Tuning an antibody against a DUF3887 domain protein

The target is a DUF3887 domain-containing protein from Verrucomicrobiota. The site is a mostly helical surface with a few loop residues, rich in polar side chains and bearing a patch of positive charge. The binder is an antibody Fv. Every structure and effect on binding described here is a computed estimate, presumably sensible but never measured.

Target sequence: MKTPFALLLLGSLLAFTPATTFAQTKQPVPELINQGLNAYAQSGLNTALQIWLQNSLLDRGTLLRGELAALKQADATYGLFESGEVMHVAIITPRVTRVYLVLYYERAPLWAWFDLYKTRSGHQVISDVFFSPKVQVILPADVSGL

Starting design: VH: EVQLVESGGGLVQPGGSLRLSCAASGFIFSYSFLSWVRQAPGKGLEWVSVISLDGSTDYADSVKGRFTISRHNSKNTLYLQMNSLRAEDTAVYYCARTHNDSLVWGQGTTVTVSS VL: DIVMTQSPSFLSASVGDRVTITCRASQGIDDDLAWYQQKPGKAPKLLIYAASRLESGVPSRFSGSGSGTEFTLTISSLQPEDFATYYCQQSYGLPPYTFGQGTKLEIK

Predicted structure:
């Protein structure tokens, strides 16, 4: 006899929460993230991108036009960049870490996640990025507390 | 107030060595990209070298293997070690910081390579 | 290397004139372009960053425009202190960050 699927679905939904999938851990902020944030504040966006994209397949040319569009828009229209804050560091796999951050500008925030990949040599590189003016696009509801 | 003050220029013979210094103040030096740019007498500006906040460096082809950029963050000082100097290295050398992805310049120091 | 080509190399003008200096990049550089002013015996001074943004303390008669490969510096009403050499520089991607050859603006 099949168990009522509604009860299994409720159990599966409770067992599958984004916070459970994204193990909340007290991880140090990767140095690469902070170096780019500090470079942004002192030297500018392109300087920060040089830091963040070093040794990355996300080279500035091919991927910059699409994936960084919201970042370029914010830099142009949100006033001066002030600082960034890491909100959460999630271990996705033993070799992939997702870092959630907010960029504070004079007039508005910009929300982001960065994926860091640990290569066989032990270096972390940024393998993917995403930026949005909408917090709900970036953070899972249970991580954002919304 | 941002200040960049270069020193260590002078007259040197071909094949000689010279070390330039740039004393910096008025910004967070350890978070900044720093550059050397030169200008030969009566000529335009030529980018020479850059050092990032993590110590990564890059050089113009004309100086690769002869010049070394370095920084000392606790002293707020940028350096350029120039070896195997040639007559074509004669120039005013400017220290610069990157701000808004552009350069803010020091006053320059003169290097003359002559017999 | 990205080659930056300025035109004209020399420009003769009178006080009160509107002058335009152009800079061409050998490939697209988005808006990653700066304009500098240099007077004889002095260090270069930043005028315009990100192709069109006026640096703090620079008079509003200076303006920049363009993106991609074509860029323009305009002085709307030339003043005596504006006679100088002007350089563009690209900061696109990785080094080298090359300069234009310069435009010397002289008094007529």
């Amino acid at each position: 006899m099949k168990t009522p699927f509604a009860l299994l679905l409720l159990g599966s939904l409770l067992a599958f929460t984004p916070a459970t999938t994204f193990a909340q851990t007290k991880q140090p902020v990767p140095e690469l993230i902070n170096q780019g944030l500090n470079a942004y504040a002192q030297s500018g966006l392109n300087t920060a991108l040089q830091i963040w994209l070093q040794n990355s397949l996300l080279d500035r040319g091919t991927l910059l036009r699409g994936e960084l569009a919201a970042l370029k828009q914010a830099d142009a229209t949100y006033g001066l960049f002030e600082s960034g804050e890491v909100m959460h560091v999630a271990i996705i796999t033993p070799r992939v870490t997702r870092v959630y951050l907010v960029l504070y500008y004079e007039r508005a925030p910009l929300w982001a996640w960065f994926d860091l990949y640990k290569t066989r040599s032990g270096h972390q590189v940024i393998s993917d990025v995403f930026f949005s003016p909408k917090v709900q696009v970036i953070l899972p509801a249970d991580v954002s507390g919304l | 107030e941002v200040q960049l003050v270069e020193s260590g220029g002078g007259l040197v013979q071909p094949g000689g060595s010279l070390r330039l210094s740039c004393a910096a103040s008025g910004f967070i030096f350890s978070y900044s990209f720093l550059s050397w740019v030169r200008q030969a007498p009566g000529k335009g500006l030529e980018w020479v070298s850059v050092i990032s906040l993590d110590g990564s460096t890059d050089y113009a082809d004309s100086v690769k293997g002869r010049f070394t950029i370095s920084r000392h963050n606790s002293k707020n000082t940028l350096y350029l070690q120039m070896n195997s100097l040639r007559a074509e290295d004669t120039a005013v050398y400017y220290c610069a910081r990157t701000h808004n992805d552009s350069l803010v310049w020091g006053q320059g120091t003169t290097v003359t390579v002559s017999s | 290397d990205i080659v930056m080509t300025q035109s004209p190399s020399f420009l003769s003008a009178s006080v009160g004139d509107r002058v335009t200096i152009t800079c061409r990049a050998s490939q697209g550089i988005d808006d990653d372009l700066a304009w500098y002013q240099q007077k004889p015996g002095k260090a270069p001074k930043l005028l315009i960053y990100a192709a069109s943004r006026l640096e703090s303390g620079v008079p509003s008669r200076f303006s920049g425009s363009g993106s991609g490969t074509e860029f323009t510096l305009t002085i709307s009403s030339l003043q005596p202190e504006d006679f100088a050499t002007y350089y563009c520089q690209q900061s696109y991607g990785l080094p080298p960050y090359t300069f234009g050859q310069g435009t010397k603006l002289e008094i007529k």

Residues are numbered sequentially along each chain, not by an antibody scheme. At the start, the heavy chain sits over the turn where one target helix ends with Gln42 and Ser43 and the next begins with Leu45, Asn46 and Thr47. Light-chain Asp30 and Asp32 form salt bridges with target Lys72 and Arg60, respectively. Each mutant is made from the current lead, initially this design, and compared with it.

Mutating heavy-chain Phe33 to Trp, in CDR-H1, is predicted to destabilize the complex greatly. The phenyl ring rests against target Thr47 and Ile51, a small nonpolar patch, whereas the mutant has no reliable placement on the target. The larger indole probably does not fit this space.

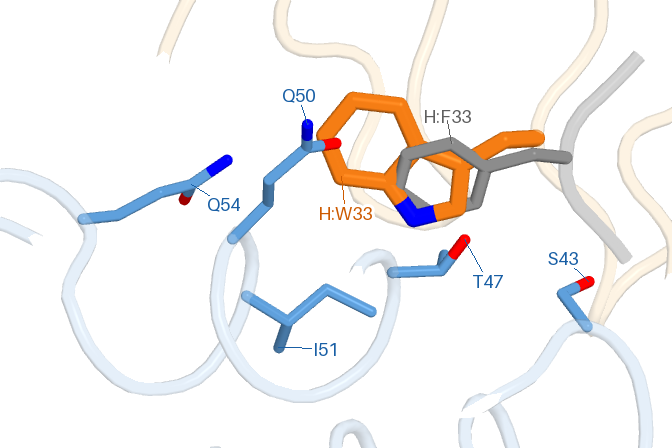
Heavy-chain Phe33 to Trp, with the old side chain in gray, the new one in orange, and target residues including Thr47 and Ile51 in blue. Dashes in these pictures mark polar contacts in a single prediction; only those that persist from model to model count as bonds in the text.

With heavy-chain Ser52 to Tyr, in CDR-H2, predicted binding is sharply reduced. The serine makes no consistent target contact, yet with tyrosine the antibody's position becomes uncertain. A residue that touches little may still have little room to grow.

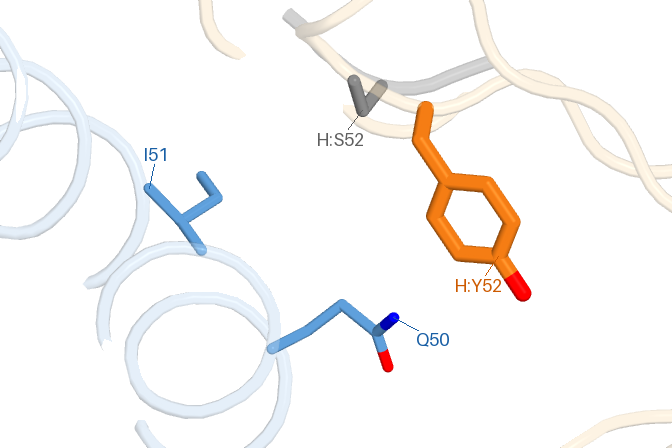
Heavy-chain Ser52 to Tyr, with target Gln50 and Ile51.

The heavy-chain Asp101 to Gln mutant, in CDR-H3, is expected to be a much weaker binder. The aspartate hydrogen-bonds to the backbone of target Leu45, Asn46 and Thr47, and to the Thr47 side chain. The first turn of a helix exposes backbone NH groups, which suit a carboxylate well. Glutamine, longer and neutral, presumably caps this helix poorly, and no dependable alternative arrangement emerges.

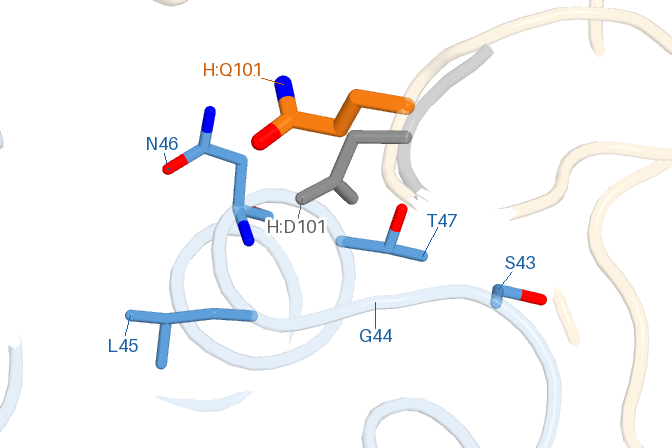
Heavy-chain Asp101 to Gln, overlaid on the earlier design's pose, with target Ser43 through Thr47.

Changing heavy-chain Ser32 to Leu, in CDR-H1, greatly reduces predicted binding. The serine only grazes target Gln42 and Ser43, and the mutant lacks a well-defined bound position. Leucine may crowd the loop where it approaches the helix end.

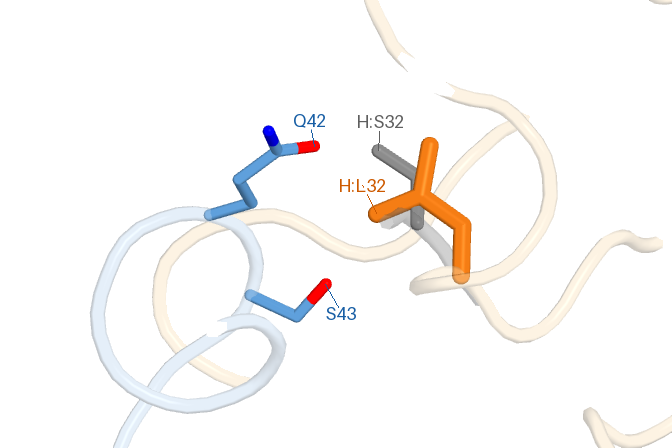
Heavy-chain Ser32 to Leu, with target Gln42 and Ser43.

Heavy-chain Ser52 to Phe is predicted to destabilize the complex severely. Again there is no steady serine contact to lose, and again the docking becomes unreliable. Since phenylalanine and tyrosine fare alike, ring bulk is a likelier cause than the tyrosine hydroxyl.

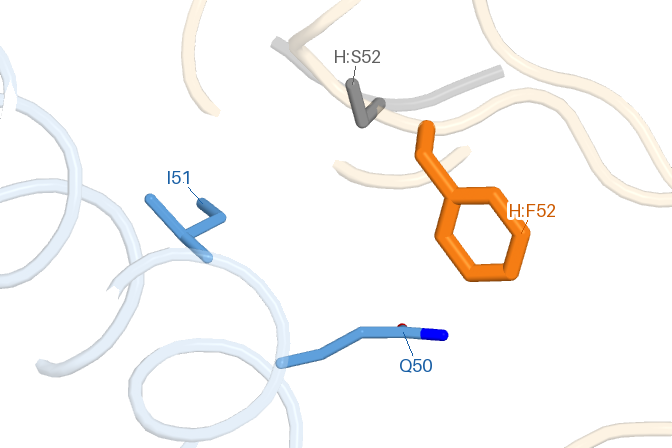
Heavy-chain Ser52 to Phe, with target Gln50 and Ile51.

Heavy-chain Ser32 to Thr is expected to give a weaker binder. The light touch on target Gln42 and Ser43 gives way to an uncertain pose, although the penalty is smaller than with leucine. Threonine keeps the hydroxyl and adds only a methyl branch, which suggests a tight limit on size or shape.

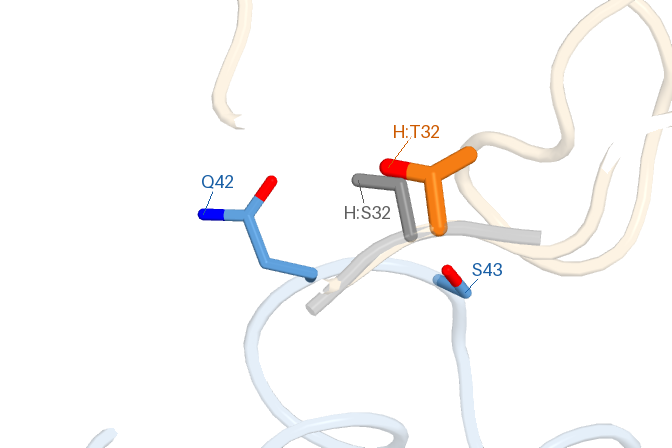
Heavy-chain Ser32 to Thr, with target Gln42 and Ser43.

For light-chain Arg53 to Trp, in CDR-L2, predicted binding is greatly reduced. The arginine just brushes target Asp75 and Ala76, and the mutant cannot be placed with confidence. A flexible positive side chain may suit the acidic neighbor better than a rigid ring, but such slight contacts do not fully explain the loss.

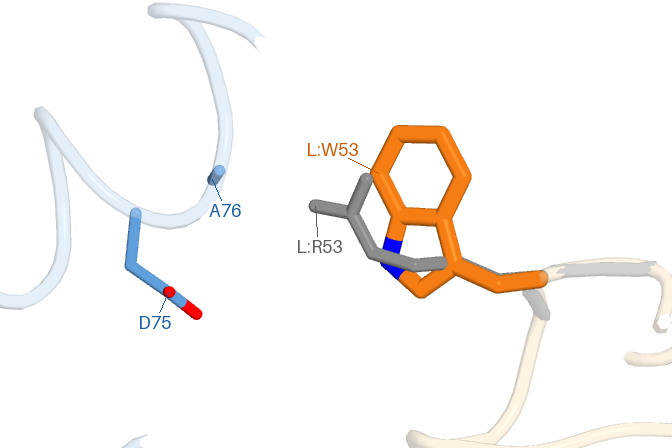
Light-chain Arg53 to Trp, overlaid on the earlier design's pose, with target Asp75 and Ala76.

Mutating heavy-chain Asp101 to Arg leaves predicted binding about unchanged. The helix cap disappears and the antibody shifts: arginine lies against target Ser43 and Gly44, and its backbone bonds to Gln42 instead of Ser43. Heavy-chain Tyr31 gains hydrogen bonds to target Glu31 and Gln42, while it and heavy-chain Ile28 lose their packing against Gln42. Heavy-chain Phe33 trades target Ile51 for Ala39. The new contacts seem to offset the losses, and the starting design remains the current lead.

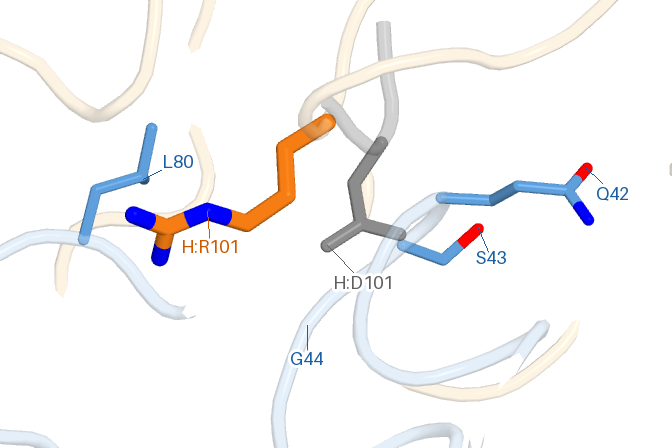
Heavy-chain Asp101 to Arg, with the old binder overlaid on the new pose beside target Gln42, Ser43, Gly44 and Leu80.

Heavy-chain Thr98 to Tyr, in CDR-H3, is predicted to stabilize the complex. Both residues lie against target Ser43 and hydrogen-bond to it through their backbone, so the gain may come from adjustments nearby. Heavy-chain Asp54 and Arg97 gain hydrogen bonds to target Gln54 and Gln42, respectively. Heavy-chain Asp101 settles against target Leu45 but loses its bond to the Thr47 side chain, and light-chain Asp32 loses its bond to target Asn46. This mutant becomes the current lead.

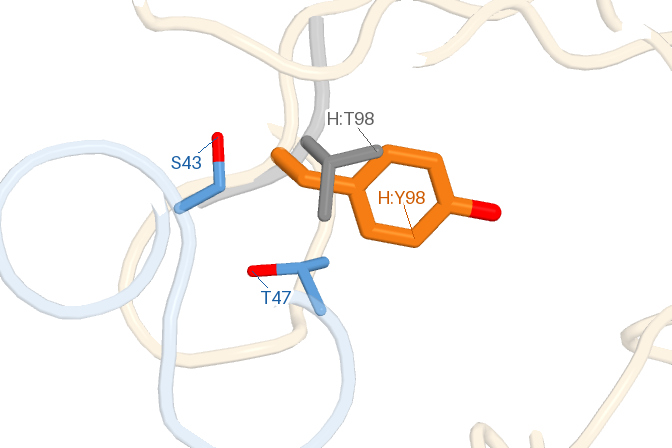
Heavy-chain Thr98 to Tyr, with target Ser43 and Thr47.

With light-chain Gly93 to Met, in CDR-L3, predicted binding is essentially the same. The glycine backbone hydrogen-bonds to target Asn46 and Gln50, whereas methionine only skims those residues, Arg60 and Leu64. Broad, loose contact may roughly replace the bonds. The mutation is not kept.

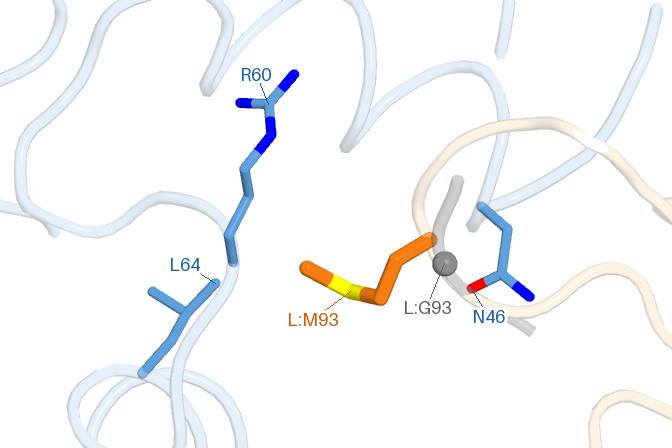
Light-chain Gly93 to Met, with target Asn46, Arg60 and Leu64.

The light-chain Pro95 to Ser mutant, also in CDR-L3, is expected to be a stronger binder. Proline scarcely reaches target Gln50 and serine has no lasting target contact, so the effect is probably indirect, perhaps through a less constrained loop. Heavy-chain Phe33 now meets target Ala39, heavy-chain Tyr98 meets target Thr47, and light-chain Asp32 regains its bond to target Asn46. In exchange, light-chain Gly93 and Tyr97 lose hydrogen bonds to Asn46, and Tyr97 also lets go of target Gln50. The serine joins heavy-chain Tyr98 in the current lead.

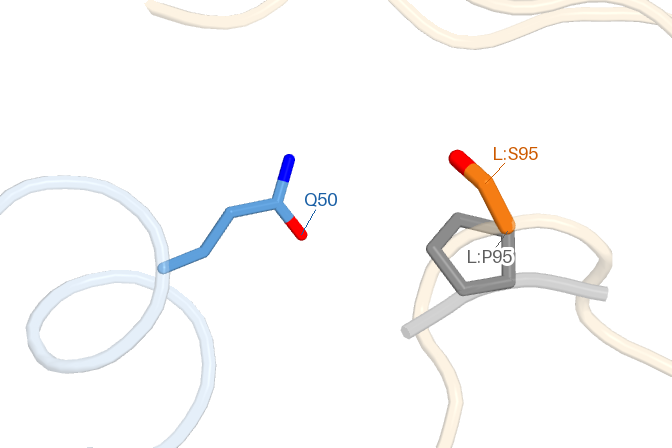
Light-chain Pro95 to Ser, with target Gln50.

Changing heavy-chain His99 to Lys, in CDR-H3, improves predicted binding. Either side chain makes only glancing contact with target Gln42 and Ser43, and heavy-chain Arg97 loses its bond to the Gln42 side chain. The contacts do not explain the gain. The lysine is carried forward in the current lead.

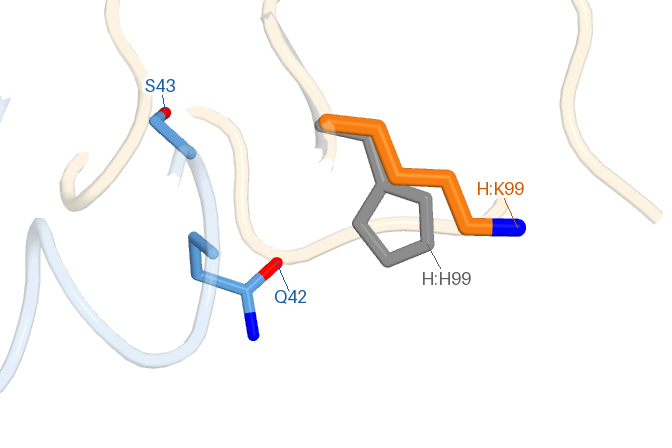
Heavy-chain His99 to Lys, with target Gln42 and Ser43.

Heavy-chain Ile28 to Thr, in CDR-H1, makes no appreciable difference to predicted binding. Both residues rest against target Gln42 and hydrogen-bond to it through their backbone, so either branched side chain appears adequate. The current lead keeps isoleucine.

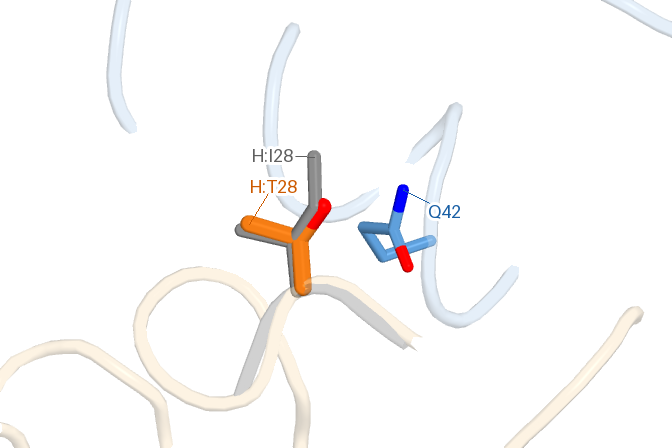
Heavy-chain Ile28 to Thr, with target Gln42.

Heavy-chain Lys99 to Asn is predicted to destabilize the complex. The faint contacts with target Gln42 and Ser43 persist and offer no explanation. Lysine's advantage over both histidine and asparagine may reflect its length or positive charge, and it is retained.

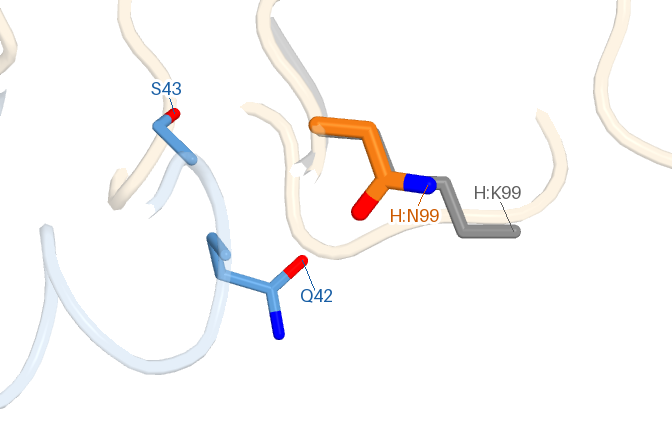
Heavy-chain Lys99 to Asn, with target Gln42 and Ser43.

The best design overall combines heavy-chain Thr98 to Tyr, heavy-chain His99 to Lys and light-chain Pro95 to Ser. It is expected to be a much stronger binder than the starting design, and its interface is modelled with confidence.

Final design: VH: EVQLVESGGGLVQPGGSLRLSCAASGFIFSYSFLSWVRQAPGKGLEWVSVISLDGSTDYADSVKGRFTISRHNSKNTLYLQMNSLRAEDTAVYYCARYKNDSLVWGQGTTVTVSS VL: DIVMTQSPSFLSASVGDRVTITCRASQGIDDDLAWYQQKPGKAPKLLIYAASRLESGVPSRFSGSGSGTEFTLTISSLQPEDFATYYCQQSYGLSPYTFGQGTKLEIK

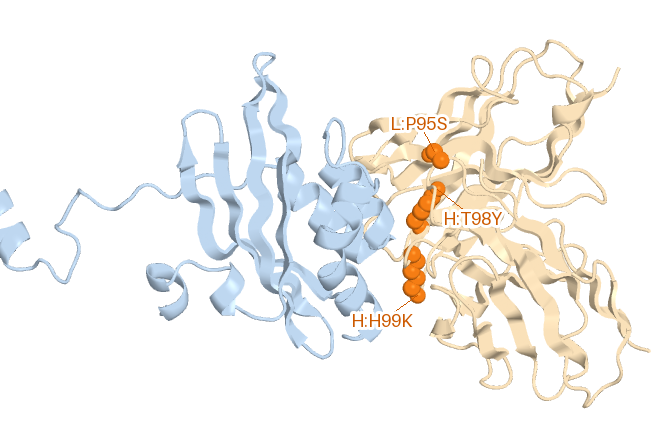
The final complex, with the target in pale blue, the binder in pale orange, and side chains that differ from the start as orange spheres.

For this target, the predictions favor a binder that grips the turn between the helices. Heavy-chain Tyr98, Asn100 and Asp101 hydrogen-bond through their backbones to target Ser43, while the Asp101 carboxylate caps the following helix. Heavy-chain Phe33 and Leu53 supply nonpolar contact around target Ile51, and acidic light-chain Asp30 and Asp32 complement the basic patch of target Arg60, Arg65 and Lys72. Among the residues tried, tyrosine is favored at heavy-chain 98, lysine at heavy-chain 99 and serine at light-chain 95, while heavy-chain 28 and light-chain 93 tolerate some change.

The predictions also favor keeping small serines at heavy-chain 32 and 52, and avoiding tryptophan at heavy-chain 33 and light-chain 53. At heavy-chain 101, glutamine is disfavored and arginine only breaks even in a shifted pose. Above all, a position with little target contact should not be assumed to have room for a larger side chain.